# Antibody substitutions against a phage tail assembly chaperone

The target is the phage XkdN-like tail assembly chaperone protein (TAC) from Aneurinibacillus.

Target sequence: MAIVNIQDVIAKRKAKVEEKIATVYIPSLEGEIKIKAPSREDLREYDHALVYERTKENDSEVLQKATEKIILRNVVEPNLKDKDLIEALGCKKNPSAVVQEFFEVVEIPQVALFILNLAGRDNAAPVRLVDDLKN

Starting antibody Fv, numbered sequentially along each chain: VH: QVQLQQSGPRLVRPSQTLSLTCAISGDSITNIFVYWSWIRQSPSRGLEWLGRTFYIDEWKNDYAVSVKSRITVNPDTSRNQFTLQLNSVTPEDTALYYCARKSVYLITMGKDYWGQGTLVTVSS VL: QSALTQPASVSGSPGQSITISCTGTSSDLEKTHGVTWYQQHPDKAPKVLLYYLFLRPSGVSSRFSGSKSGNTASLTISGLQAEDQADYHCSSNGKEDFLVFGGGTKLTVL

Predicted starting complex, target first:
Amino acid sequence: MAIVNIQDVIAKRKAKVEEKIATVYIPSLEGEIKIKAPSREDLREYDHALVYERTKENDSEVLQKATEKIILRNVVEPNLKDKDLIEALGCKKNPSAVVQEFFEVVEIPQVALFILNLAGRDNAAPVRLVDDLKN
Amino acid sequence: QVQLQQSGPRLVRPSQTLSLTCAISGDSITNIFVYWSWIRQSPSRGLEWLGRTFYIDEWKNDYAVSVKSRITVNPDTSRNQFTLQLNSVTPEDTALYYCARKSVYLITMGKDYWGQGTLVTVSS
Amino acid sequence: QSALTQPASVSGSPGQSITISCTGTSSDLEKTHGVTWYQQHPDKAPKVLLYYLFLRPSGVSSRFSGSKSGNTASLTISGLQAEDQADYHCSSNGKEDFLVFGGGTKLTVL
């Protein structure tokens, strides 16, 4: 098994990111939204929050903010950062609250899961050590 | 596939130290996305979380308040395993002890991996 | 004493729906989606059935669903089957401990 070639990695990564858009039906809205795979930077920030920023005292807040941020940044249509939408939902003082007002409580983690799944962050770990693959 | 294999004595006398080992295959103990945990189960108290060890730049531990003064969880990177030491045991520590690999993620990695369990009896 | 209160037992007939409750006693479930439900068959380790309140791991039937109202989380099993006979545990963050469990519920399928 050969070590990867850097140009092949770059090409594969670009194609993967550019092709990872999906449409999701949202029952409470009786309509569809478009989501995209998070960038490497978004994933690093998400991982950093879940691994490094959690304490006993702030656990719920960190998890909720990380989930809302991944949604806010990766819903392509509609634009959840639209100022008219934010104002209509009463979120002018706290724009990040738009996620909580736009989606039902049960929908939020599901949308986040779909977004993370586009980046391969489902319930399975796609990365494995080479020694493990021999088994 | 991640597997956790437990070993250790099944009988411990009161006032001694209970010591159990959990060997990891299919993952590295330095995986920063997981907590290496000990949990026990008894008929009278059900499941009880005892503590965890995990690696984030350095080894860290969290312990349940009820056992904090008596417990140590130690990683062994050379053997890819971790241990439970519970000092000054009493018959109340009689339980089925599990090691477990628990994800730091709450949305994308909901699957836990548990060892086979070790029934430890604390008795004279 | 368990940090989360569950009924000691519940029962149902095949095809029925049943609900198992999990109420905070020393943890605040009202503010969290971090509730996990475990299924445990005799002589087996617990297995994650639902996590983050209502997400299902791959391979878990949609007959299992979770919800929360106030400080009580609920596991609902629809279309009850004989294989559902097991112990069920809820867990969450505690006020002082990173993980606390309910006392467990034995489900009997009649």

Every structure and change in binding here comes from computation, not measurement.

## VL His33 to Leu and Gly34 to Asp

Problem: Does binding survive VL His33 to Leu and Gly34 to Asp intact?

Solution: Yes, and it is predicted to improve. Leucine keeps histidine's contact with target Val105 and adds Pro109, both nonpolar partners. VL Asn93 and Lys95 gain hydrogen bonds to target Lys56. These gains may outweigh placing the new aspartate near the like-charged target Asp59, though neither substitution can be credited alone. This variant becomes the parent for subsequent changes.

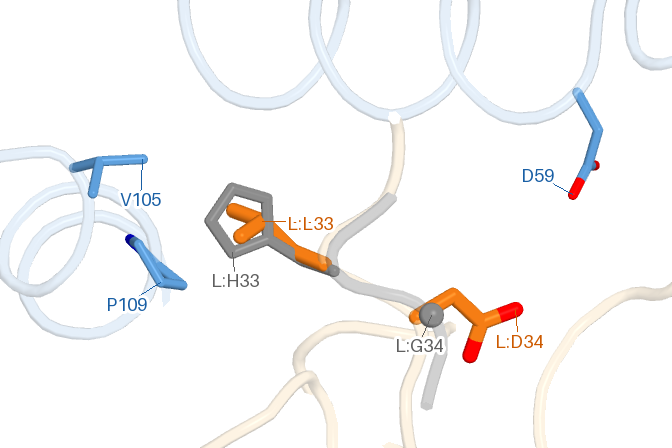
VL His33 to Leu and Gly34 to Asp, old side chains gray and new orange, with target Asp59, Val105 and Pro109 in blue. Each close-up shows one of several predicted models, with close polar atoms joined by dashes; the description keeps to bonds found in a majority of the models.

## VL Tyr52 to Asn

Problem: Rate VL Tyr52 to Asn: helps, hurts, or neutral?

Solution: It hurts predicted binding badly. Tyrosine rests against target Pro109, a contact that small, polar asparagine probably cannot replace. The variant cannot be placed reliably on the target.

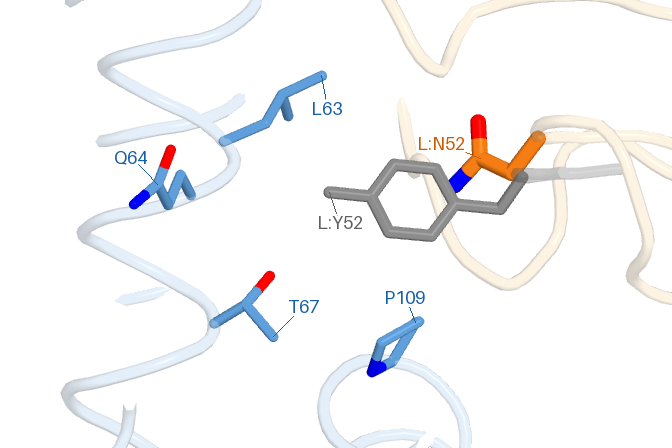
VL Tyr52 to Asn, with target Leu63, Gln64, Thr67 and Pro109.

## VH Ile107 to Pro and VL Lys31 to Asp

Problem: True or false: with VH Ile107 to Pro and VL Lys31 to Asp, binding falls below the parent's.

Solution: True, predicted binding weakens. VH residue 107 keeps target Leu113 but trades Thr67 for Leu116, Arg121 and Asp122, while its loop neighbors lose contacts with target Asp47, Arg54 and Leu63. VL residue 31 stops grazing target Ser60. Either substitution could be responsible.

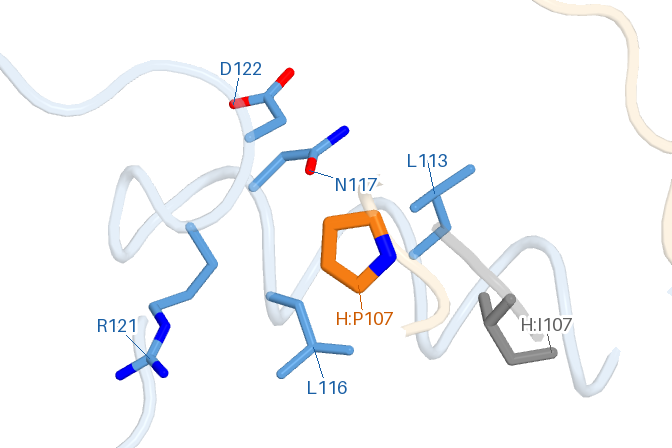
VH Ile107 to Pro, with the old binder overlaid on the new pose, beside target Leu113, Leu116, Arg121 and Asp122.

## VL Phe54 to Val

Problem: Does binding survive VL Phe54 to Val intact?

Solution: Yes, and modelled binding improves. Valine touches the same target residues, Val106, Pro109 and Gln110, while VL Asp34 and Phe98 gain contacts with target Leu63 and Thr55, respectively. A compact side chain may let VL settle more comfortably. This becomes the parent.

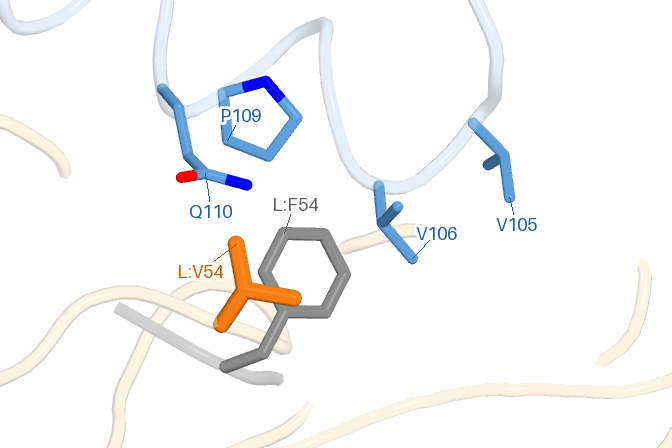
VL Phe54 to Val, with target Val106, Pro109 and Gln110.

## VH Tyr105 to Arg and Thr108 to Asp

Problem: Rate VH Tyr105 to Arg with Thr108 to Asp: helps, hurts, or neutral?

Solution: The prediction is roughly neutral. Tyrosine lies against target Tyr46, Asp47 and Leu50 and hydrogen-bonds to Asp47 and Arg121, whereas arginine only brushes Asp47 and Leu50. Aspartate loses threonine's contact with target Leu116, but VH Leu106 picks it up, perhaps compensating in part. The parent stays.

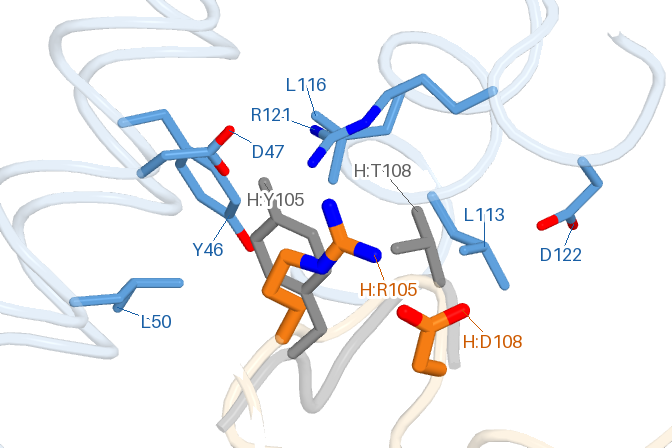
VH Tyr105 to Arg and Thr108 to Asp, with target Asp47, Leu50, Leu116 and Arg121.

## VH Tyr105 to Leu and Ile107 to Phe

Problem: True or false: VH Tyr105 to Leu with Ile107 to Phe weakens binding.

Solution: False; expected binding is about the same. Leucine still touches target Asp47 and Leu50, without tyrosine's hydrogen bonds. Phenylalanine exchanges target Ala112, Leu113 and Leu116 for Arg121. The contacts do not explain why these losses cost so little. The parent stays.

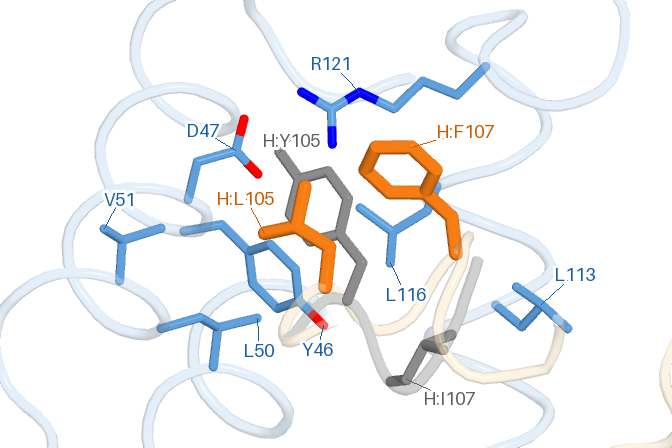
VH Tyr105 to Leu and Ile107 to Phe, with target Asp47, Leu50, Leu113 and Arg121.

## VH Val104 to Ile and VL Leu55 to Ile

Problem: Does binding survive VH Val104 to Ile and VL Leu55 to Ile intact?

Solution: No, it is predicted to weaken. VH Ile104 sits against target Leu50 and Val51, which valine only grazes, but VL Ile55 loses target Gln110 while keeping Pro109 and Leu113. VH Thr108 also leaves target Leu116. The two substitutions' effects cannot be separated.

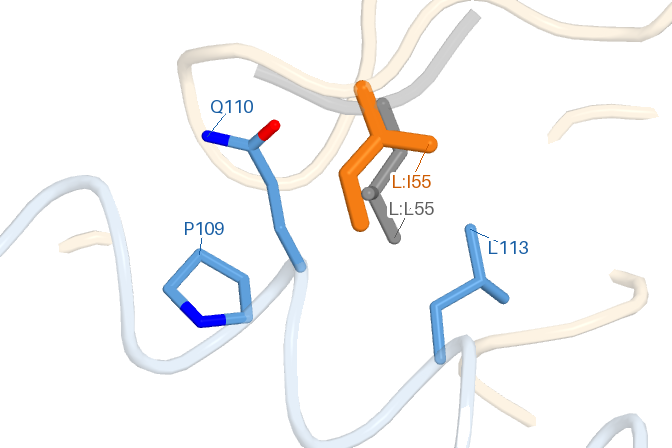
VL Leu55 to Ile, with target Pro109, Gln110 and Leu113.

## VL Leu55 to Arg

Problem: Rate VL Leu55 to Arg: helps, hurts, or neutral?

Solution: It severely hurts computed binding. Leucine covers target Pro109, Gln110 and Leu113, a largely nonpolar helical patch that probably accommodates a long, charged side chain poorly. No dependable bound structure emerges for arginine.

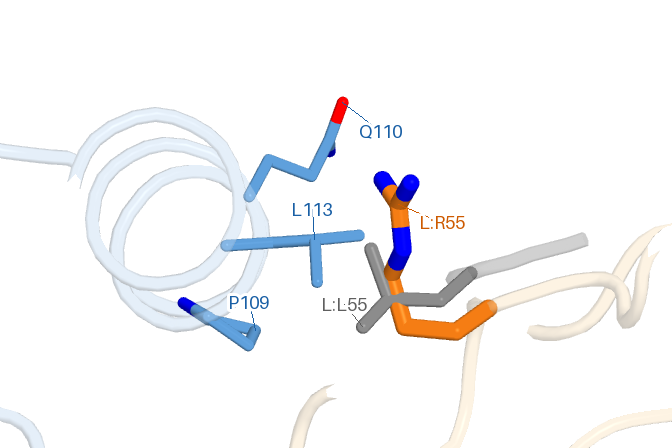
VL Leu55 to Arg, with target Pro109, Gln110 and Leu113.

## VL Thr32 to Leu

Problem: True or false: with VL Thr32 to Leu, the antibody binds less well.

Solution: False; it is predicted to bind about as well. Threonine's hydrogen bond to target Ser60 disappears, as do those from VL Asn93 to target Lys56 and Asp59. The antibody shifts, and new contacts with target Leu63 and Gln64 may compensate. The parent stays.

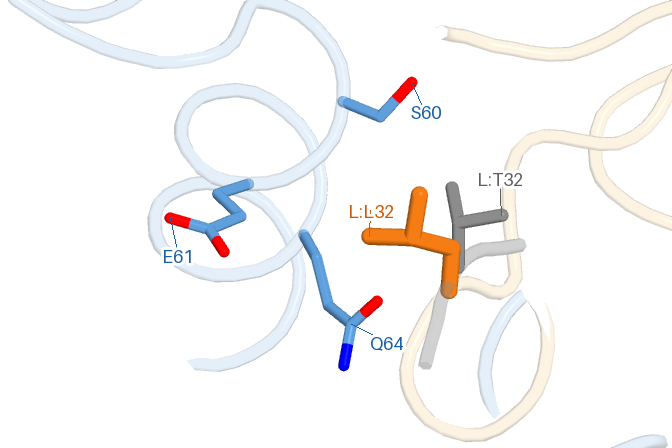
VL Thr32 to Leu, with target Ser60, Glu61 and Gln64.

## VH Tyr105 to Gln

Problem: Does binding survive VH Tyr105 to Gln intact?

Solution: Yes, essentially intact in the prediction. Glutamine loses the ring's packing and its hydrogen bond to target Arg121, but still bonds to target Asp47. Together with the arginine and leucine variants, this suggests the ring is dispensable. The parent stays.

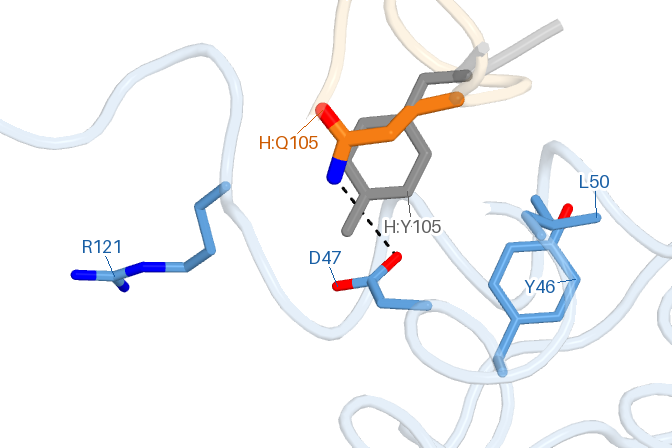
VH Tyr105 to Gln, with target Tyr46, Asp47, Leu50 and Arg121.

## VH Ile56 to Glu

Problem: Rate VH Ile56 to Glu: helps, hurts, or neutral?

Solution: It hurts, with a large predicted loss. This CDR-H2 isoleucine touches target Val51 and Tyr52, while glutamate retains only Tyr52. Replacing hydrophobic packing with a charge that prefers water is the likely cost.

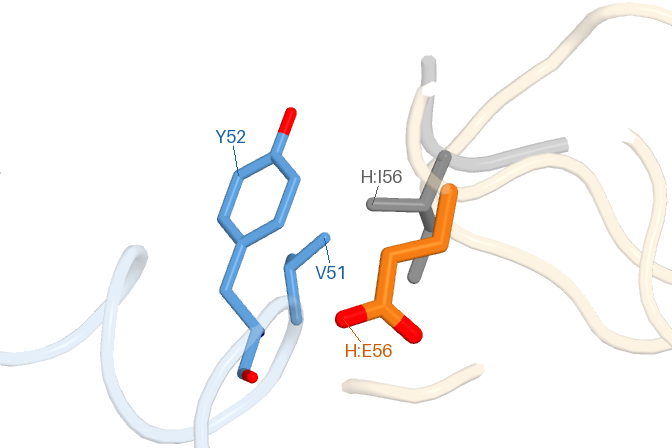
VH Ile56 to Glu, with target Val51 and Tyr52.

## VL Val54 to Tyr

Problem: True or false: VL Val54 to Tyr leaves binding below the parent's.

Solution: True, modelled binding declines. Tyrosine keeps target Val106 but exchanges Pro109 and Gln110 for Val105, and other VL contacts with target Thr55, Leu63 and Pro109 disappear. As with phenylalanine, the ring may be too bulky.

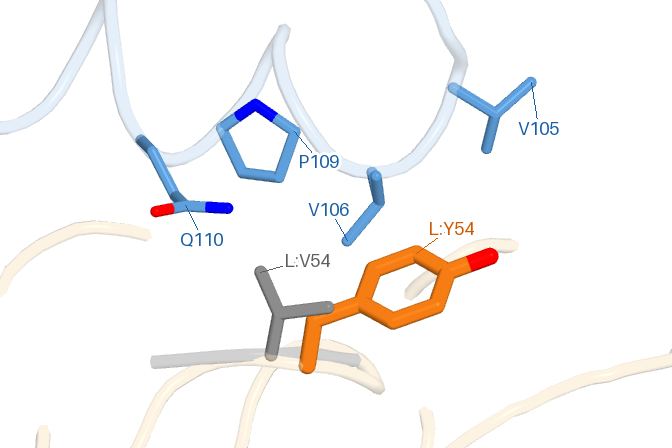
VL Val54 to Tyr, with target Val105, Val106, Pro109 and Gln110.

## VL Gly94 to Tyr

Problem: Does binding survive VL Gly94 to Tyr intact?

Solution: No, it is expected to weaken. Glycine's backbone hydrogen bond to target Lys56 vanishes, tyrosine finds no lasting partner, and the antibody shifts. CDR-L3 may need glycine's small size or flexibility here.

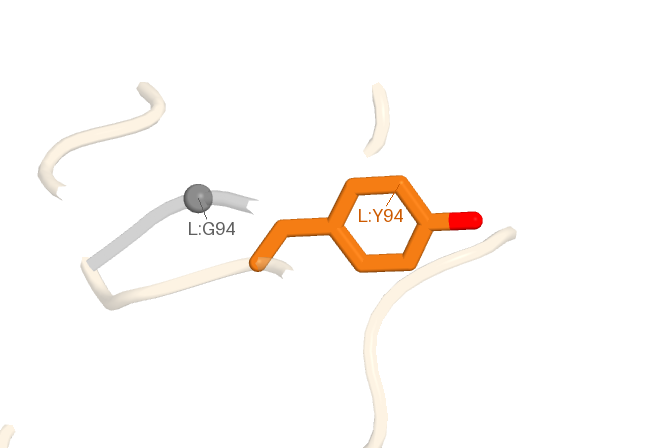
VL Gly94 to Tyr, with no target residue near enough to show.

## VL Leu55 to Val

Problem: Rate VL Leu55 to Val: helps, hurts, or neutral?

Solution: It hurts predicted binding. Shorter valine loses target Gln110 and only skims Pro109 and Leu113. Being hydrophobic seems insufficient without leucine's reach and shape, which also fits the isoleucine variant.

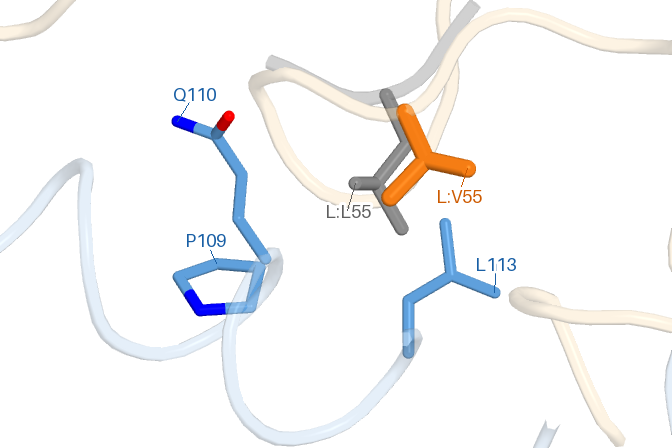
VL Leu55 to Val, with target Pro109, Gln110 and Leu113.

## VL Phe98 to Pro

Problem: True or false: with VL Phe98 to Pro, the antibody no longer binds as well.

Solution: False; it is predicted to bind better. Phenylalanine touches target Thr55 and Lys56, whereas proline meets Asp59 and the antibody repositions. VH Arg52 gains a salt bridge to target Asp59, and VH framework residues Asp62 and Tyr63 engage target Lys56. These gains plausibly outweigh contacts lost with target Val105, Leu116 and Arg121. This becomes the parent.

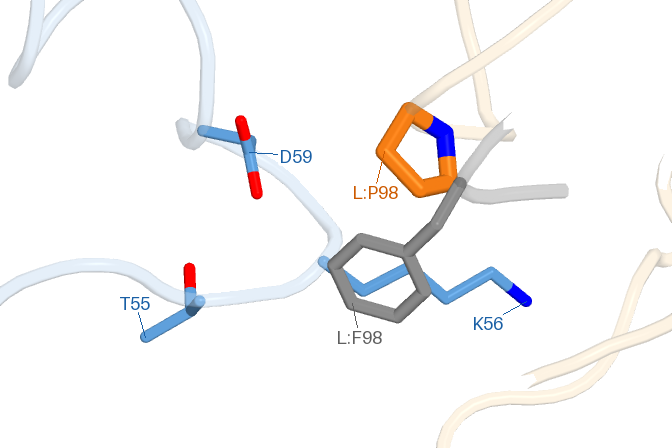
VL Phe98 to Pro, with target Thr55, Lys56 and Asp59.

## VL Tyr52 to Ile

Problem: Does binding survive VL Tyr52 to Ile intact?

Solution: No, computed binding weakens. Both side chains touch target Leu63 and Pro109, but VL Lys31 loses its backbone hydrogen bond to target Gln64, and VL Asp97 its salt bridge to target Lys56. The broad ring may help position neighboring loops.

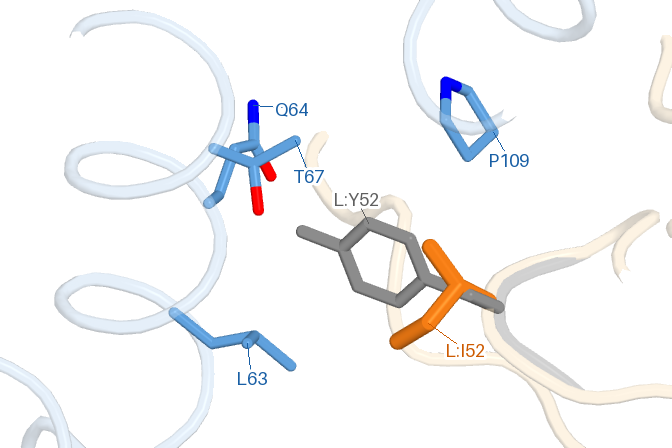
VL Tyr52 to Ile, with target Leu63, Gln64, Thr67 and Pro109.

## VH Ile107 to Pro

Problem: Rate VH Ile107 to Pro alone: helps, hurts, or neutral?

Solution: It hurts in the prediction. Proline keeps target Leu113, Leu116 and Arg121 but loses Asp122, and the salt bridge from VL Asp97 to target Lys56 breaks. Since the phenylalanine variant is tolerated and both proline variants suffer, the cause may be proline's constraint on the CDR-H3 backbone.

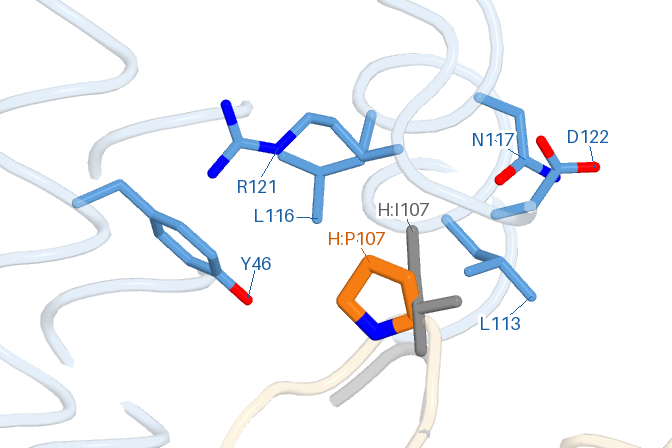
VH Ile107 to Pro, with target Leu113, Leu116, Arg121 and Asp122.

## What this target wants from a binder

The best design carries four VL substitutions: His33 to Leu, Gly34 to Asp, Phe54 to Val and Phe98 to Pro. It is predicted to bind far better than the start, with a confidently modelled interface.

Final sequence: VH: QVQLQQSGPRLVRPSQTLSLTCAISGDSITNIFVYWSWIRQSPSRGLEWLGRTFYIDEWKNDYAVSVKSRITVNPDTSRNQFTLQLNSVTPEDTALYYCARKSVYLITMGKDYWGQGTLVTVSS VL: QSALTQPASVSGSPGQSITISCTGTSSDLEKTLDVTWYQQHPDKAPKVLLYYLVLRPSGVSSRFSGSKSGNTASLTISGLQAEDQADYHCSSNGKEDPLVFGGGTKLTVL

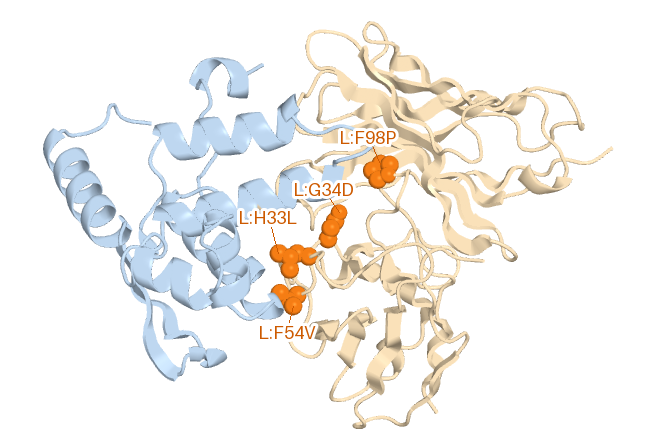
The final complex, target pale blue and antibody pale orange, with side chains changed from the start as orange spheres.

The predictions favor well-fitted hydrophobic packing on the target's helices. Around target Pro109, that means aromatic VL Tyr52, compact VL Val54 and longer VL Leu55, joined by VL Leu33, tested only alongside VL Asp34. Against target Val51 and Tyr52, it means nonpolar VH Ile56.

Near target Lys56 and Asp59, they favor VL Gly94 and Pro98, in an arrangement where VL Asp97 and VH Arg52 supply complementary charges. VH position 105 appears tolerant despite its extensive contacts.

They argue against charge at VH 56 or VL 55, shortening VL 55, removing the ring at VL 52, bulky rings at VL 54 or 94, and proline at VH 107.